The target is ribonuclease P protein component 2 from a Nanoarchaeota archaeon, possibly just one domain of it: MKPVIPSLREKKRYLVFEIKSNTSFKQQSAEKAVTEEILKFIGTLGYSKAGVIFLKDNYKNNKGILRVGNKHVDEIKMALGLIKQIEKKNVQVNTIYVSGILNKAKKYLKED

The starting binder is a nanobody, numbered sequentially like the target: EVQLVESGGGLVQAGGSLRLSCVASGITLENSFNAWYRQPPGNERDWVATIKDKRTASADSVKGRFTVSRDNAKNTLYLQMNSLEPEDTATYYCWDKPRGIWGQGTLVTVSS

The two are predicted to dock like this:
């Protein structure tokens, strides 16, 4: 039985997050931390409904992009904000931009 | 009967502080997932801050100025708002995620 993926019928948003830390994290570590917290926060069913996709090729400078359903943006912001450690190092994870247009979101990956 | 009742709103000068309360009845807030939202005049409702267990997160626009907390003995959710700006003018709502319930709101007006 194939799961129903509500995000296929829902407008998408690109959420840019920033990991504030003295440490630079590799894409895979950032993806793991983000994915685990979102799953823990909204559960397996919620994760499927939100249509979360980590854009692996769009990660640099401790910043990344998630594609999510527009109705779930606030829940994802909440989950990201609850991340307090990555690789046992203290972090702050902030949502710095949200757009329906990927190319606009990509501009926020540049170093400050 | 299950209710969330906000209080503590009012008129305050820019730079001032207010503490909002949300008293719950008919449910227990301990270990619950709670949040504050706000709705500026003529605008959509925006997420402000959340608490789950002992972890908190806040929107980028209020980070460092607003602090969410919960007193389990009083079954009350708080929002401490410091360094208020006119842009913080809104009706503030508390929310209990597991039950999907909202309070009636309390108006905060920040004057120049």
């Amino acid at each position: 039985m194939k799961p129903v993926i509500p995000s296929l019928r829902e407008k998408k948003r690109y959420l840019v997050f920033e990991i504030k830390s003295n440490t630079s994290f590799k894409q895979q570590s950032a993806e793991k931390a983000v994915t685990e917290e979102i799953l823990k926060f909204i559960g397996t069913l919620g994760y499927s409904k939100a249509g979360v996709i980590f854009l692996k090729d769009n990660y640099k400078n401790n910043k990344g992009i998630l594609r999510v359903g527009n109705k779930h943006v606030d829940e994802i912001k909440m989950a990201l904000g609850l991340i307090k450690q990555i690789e046992k190092k203290n972090v702050q994870v902030n949502t710095i931009y949200v757009s329906g247009i990927l190319n606009k979101a990509k501009k926020y990956l540049k170093e400050d | 009967e299950v209710q969330l009742v906000e209080s503590g709103g009012g008129l305050v000068q820019a730079g001032g502080s207010l503490r909002l309360s949300c008293v719950a009845s008919g449910i227990t807030l301990e270990n619950s997932f709670n949040a504050w939202y706000r709705q500026p005049p003529g605008n959509e409702r925006d997420w402000v801050a959340t608490i789950k267990d002992k972890r908190t997160a806040s929107a980028d626009s209020v980070k460092g100025r607003f602090t969410v907390s919960r007193d389990n003995a009083k079954n009350t959710l708080y929002l401490q708002m410091n360094s208020l700006e006119p842009e913080d003018t809104a009706t503030y709502y508390c929310w209990d995620k597991p039950r999907g319930i909202w309070g009636q709101g309390t108006l905060v007006t920040v004057s120049s």

Every structure and binding outcome here is a computer prediction, not a measurement.

The binder's F33, in CDR1, rests against the target's F41 and M78. Is F33R predicted to strengthen or weaken binding? To weaken it greatly. The mutant has no reliable placement on the target, perhaps because a charge suits these two nonpolar residues poorly.

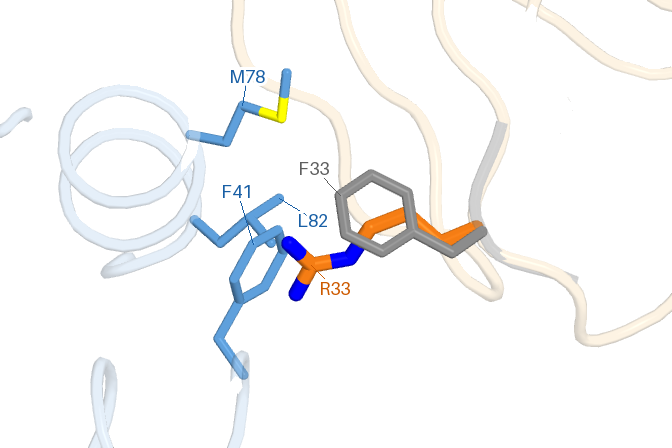
F33R laid onto the starting pose near F41, M78 and L82, with the old side chain gray, the new one orange and target residues blue. Throughout, dashed lines are the polar contacts of just the one model drawn; the text counts only contacts that most of the models share.

Is the binder improved by F33L, which offers the same target pair a leucine instead of the ring? It appears not: predicted binding is far worse. No dependable complex emerges even though the position stays hydrophobic, and the contacts don't explain why.

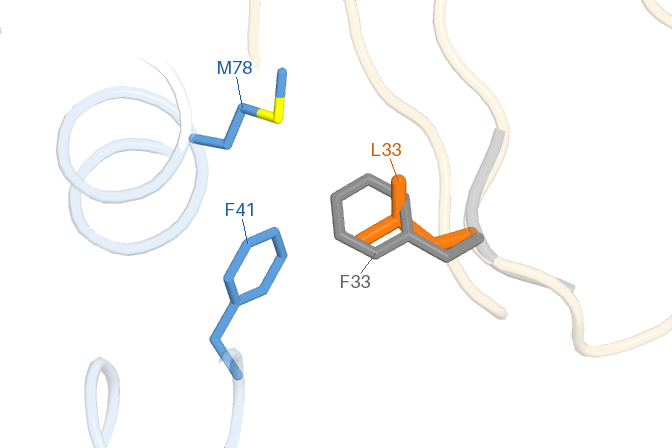
F33L laid onto the starting pose beside target F41 and M78.

The binder's R55, in CDR2, forms a salt bridge with the target's E37, lies against L82 and hydrogen-bonds to its backbone. It also sits near the like charge of K40. Is predicted binding preserved in R55L? No, it's sharply reduced, and the pose becomes uncertain. Leucine removes the possible repulsion, but the polar bonds it cannot make probably matter more.

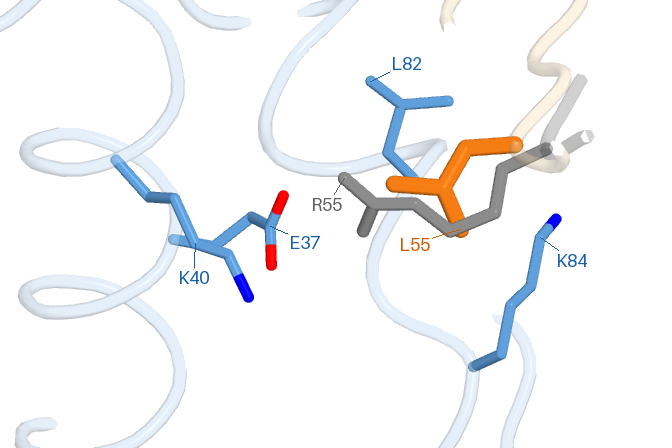
R55L laid onto the starting pose among target E37, K40, L82 and K84.

Does R55I, a branched replacement for that same link to E37 and L82, help or harm? It harms predicted binding badly. The binder again finds no convincing position, which suggests that a greasy side chain near L82 is not enough.

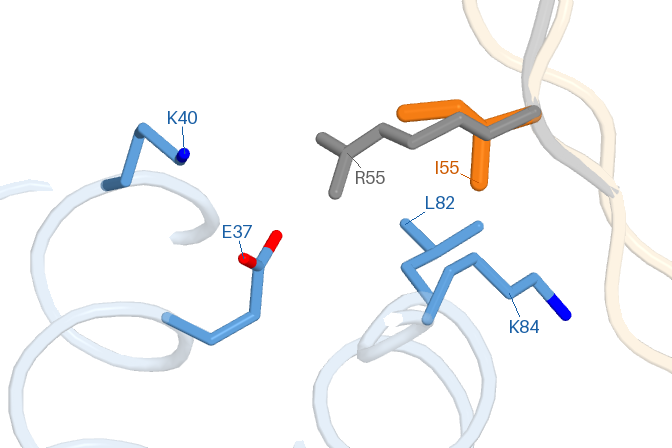
R55I laid onto the starting pose among target E37, K40, L82 and K84.

The binder's A57, also in CDR2, nestles against G81 and L82 on a target helix. Gain, loss or no change from A57R? A large predicted loss, with no trustworthy pose. Glycine lets a partner come very close to a helix, and arginine likely needs more room than that approach leaves.

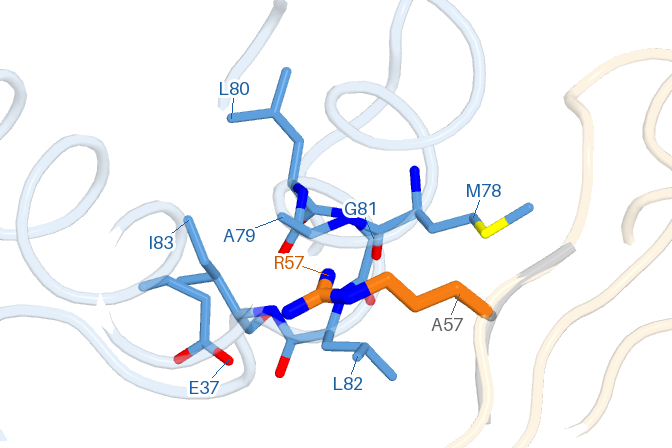
A57R laid onto the starting pose near target M78, G81 and L82.

The binder's A35, in CDR1, just grazes the target's M78. Should A35R strengthen or weaken binding? It is predicted to weaken it severely. The mutant cannot be placed with confidence, plausibly because a long, charged side chain crowds the space beside the methionine.

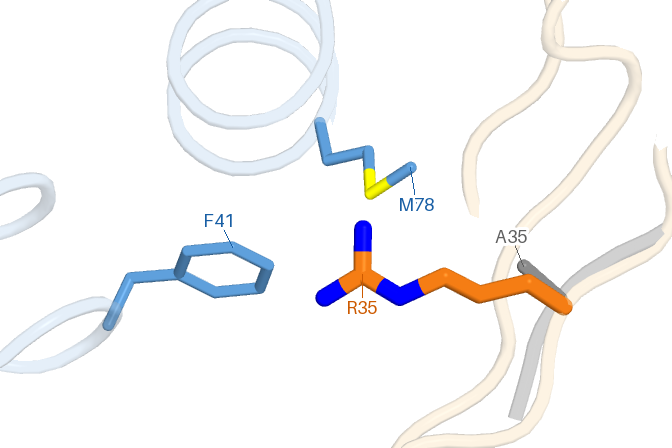
A35R laid onto the starting pose near target F41 and M78.

The binder's R99, in CDR3, makes no lasting contact with the target. Does R99A improve the design? It appears so: predicted binding is better, and this mutant becomes the reference. A99 makes no lasting contact either, but the binder's F33 trades M78 for K40, its T50 gains L82, and its W95 gains F41. The effect looks indirect, perhaps a change in how CDR3 settles.

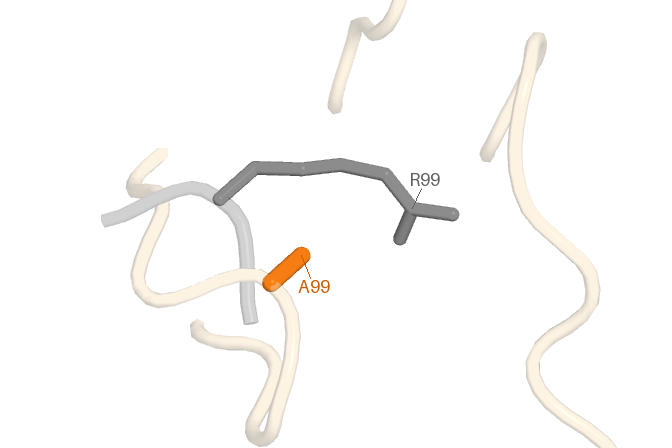
R99A, with no target residue close enough to be drawn.

In the new reference, the binder's K52 in CDR2 only brushes the target's L82. Is binding preserved with K52F? No, the prediction drops steeply. The ring does reach target F41 and L82, but F33 returns to M78 and the three contacts that arrived with R99A vanish. It may win its place at its neighbors' expense.

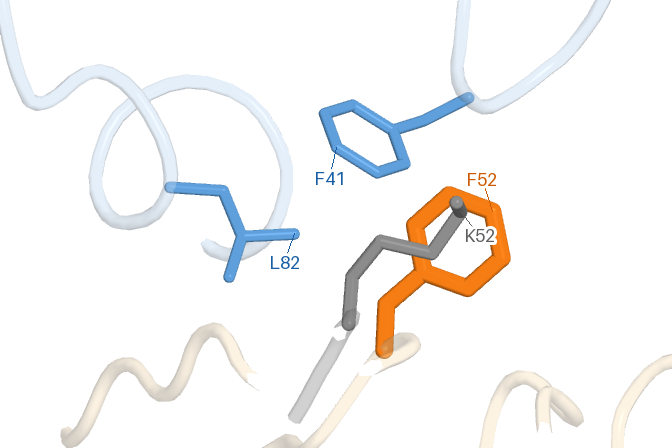
K52F beside target F41 and L82.

The binder's A57 now leans on the target's G81. Does A57V help or harm? In the prediction, it harms a great deal, leaving no credible pose. Valine is uncharged and only modestly larger, so together with arginine it points to size as the problem.

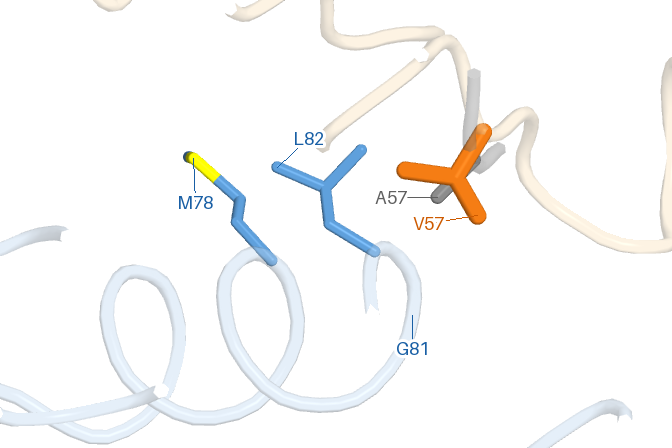
A57V near target M78, G81 and L82.

The binder's A35 now sits against the target's M78. Gain, loss or no change from A35L? A heavy predicted loss, and the binding geometry is unresolved. Leucine suits methionine chemically, so the likelier trouble, as with arginine, is lack of room.

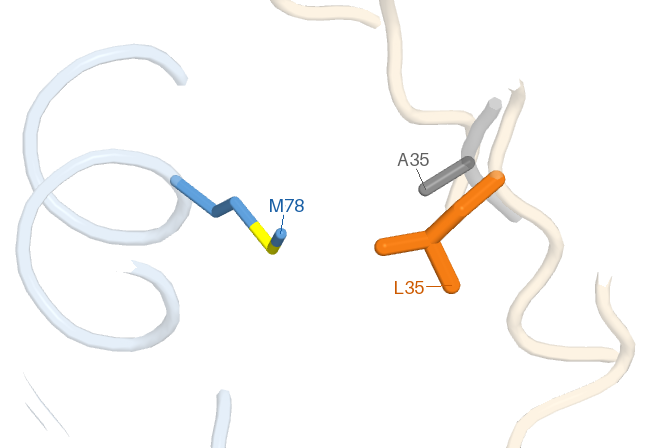
A35L next to target M78.

The binder's T56, in CDR2, hydrogen-bonds through its backbone to K84 in a target loop. Is T56I expected to strengthen or weaken binding? To weaken it markedly, with no reliable complex. Isoleucine has the same backbone, so that bond alone doesn't explain the result. Threonine's hydroxyl or smaller size may help shape CDR2.

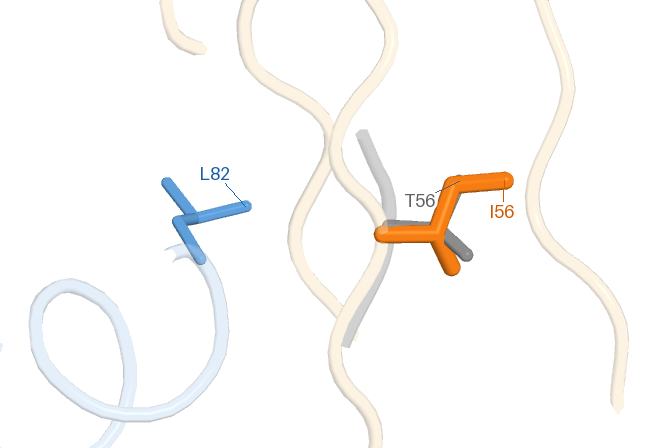
T56I laid onto the reference pose near target L82.

The binder's W95, in CDR3, touches the target's F41 and M78. Is W95F an improvement? It appears not: predicted binding worsens. F95 keeps no stable hold on the target, probably because the smaller ring falls short. Elsewhere in the binder, F33 trades K40 and L82 for M78, T50 loses L82, K52 gains F41, and R55 nears the like-charged K40.

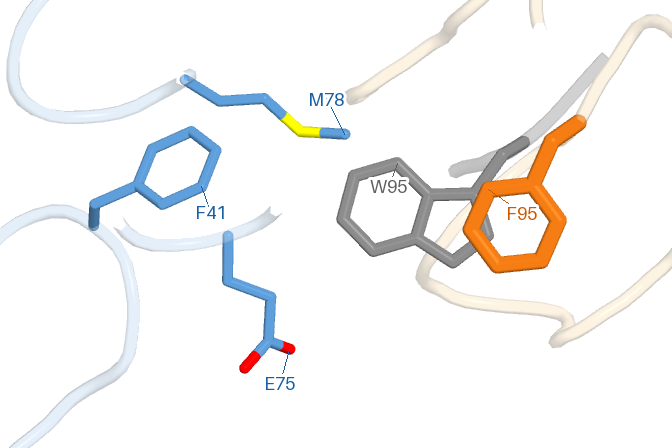
W95F near target F41, E75 and M78.

The binder's R55 still pairs with target E37 and bonds to the L82 backbone, while resting along L82 and K84. Is predicted binding preserved in R55K? No, it's greatly reduced, and the pose is in doubt. Charge alone seems insufficient: arginine's longer reach and forked tip can probably serve both polar partners in a way lysine cannot.

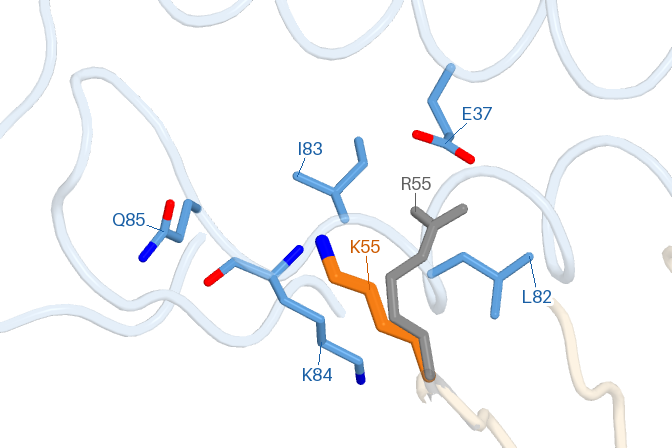
R55K laid onto the reference pose near target E37, L82 and K84.

The binder's F33 now lies against the target's K40, F41 and L82. Does F33A help or harm? It helps predicted binding, and the reference becomes R99A/F33A. A33 touches only F41. The binder's K52 gains F41 and L82, its W95 trades F41 for E75, and its T50 and K97 lose L82 and I42, respectively. Removing bulk may let the neighbors settle better. Evidently the ring is dispensable here, although leucine and arginine were tried only before R99A.

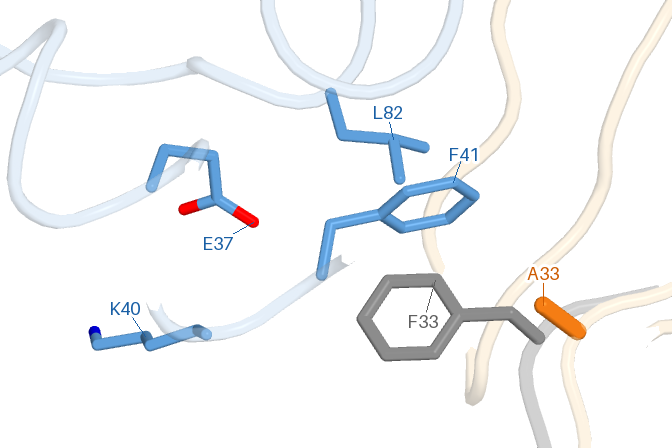
F33A among target E37, K40, F41 and L82.

The binder's P98, in CDR3, has no persistent target contact. Gain, loss or no change from P98K? A predicted gain, and the swap joins the reference. K98 has no persistent contact either, while the binder's A57 picks up L82 and its R55 lets go of K84. Replacing a rigid proline may relax the loop, but the contacts offer little explanation.

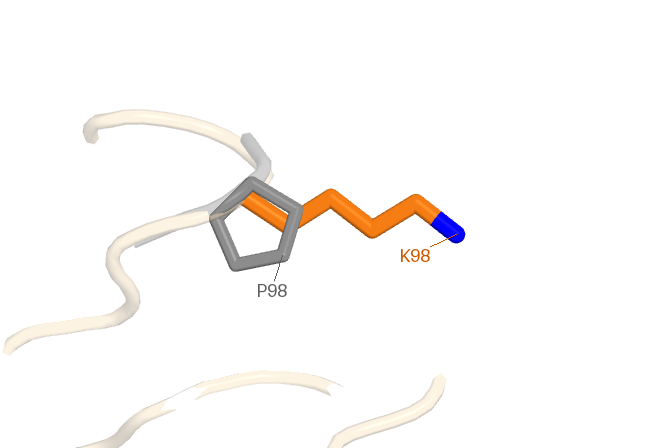
P98K, with no target residue close enough to be drawn.

The binder's R55 retains its salt bridge to target E37 and both contacts with L82. Is R55Y predicted to strengthen or weaken binding? To weaken it substantially. The pose shifts and Y55 makes no lasting contact. The binder also loses T56's bond to K84 and A57's contact with G81, suggesting that arginine anchors this whole stretch of CDR2.

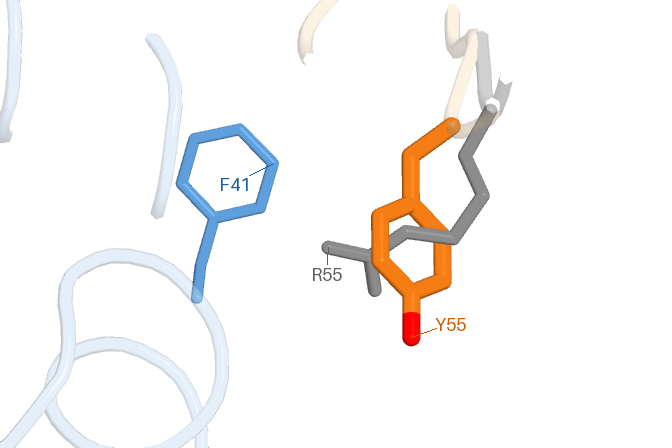
R55Y near target F41, with the old binder laid onto the new pose.

The best design overall is F33A/P98K/R99A, with a confidently modelled interface and far better predicted binding than the start: EVQLVESGGGLVQAGGSLRLSCVASGITLENSANAWYRQPPGNERDWVATIKDKRTASADSVKGRFTVSRDNAKNTLYLQMNSLEPEDTATYYCWDKKAGIWGQGTLVTVSS

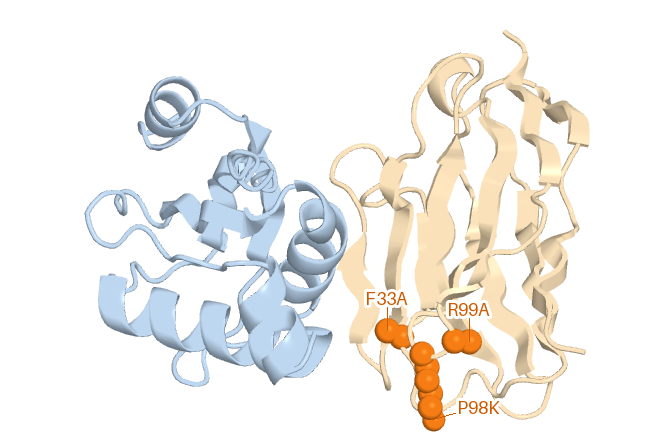
The final complex, with the target pale blue, the binder pale orange and the side chains that differ from the start as orange spheres.

So what does this target want? The predictions favor a close fit over its helical, nonpolar patch of F41, M78 and L82, edged with polar bonds. On the binder, that means arginine at 55 to reach target E37 and the L82 backbone, threonine at 56 beside K84, and tryptophan rather than phenylalanine at 95 against M78 and E75. They favor alanine at 33 by F41, at 35 by M78 and at 57 by G81, and lysine over phenylalanine at 52.

The final model also covers M78 with the binder's Y37, W47 and T50, and pairs its Y37 with target D74, K63 with N94 and K97 with E75, though none of these positions was varied. Away from direct contact, the predictions prefer lysine at 98 and alanine at 99. They argue against replacing R55, even with lysine, against enlarging 35 or 57, and against assuming that more hydrophobic bulk makes a better interface.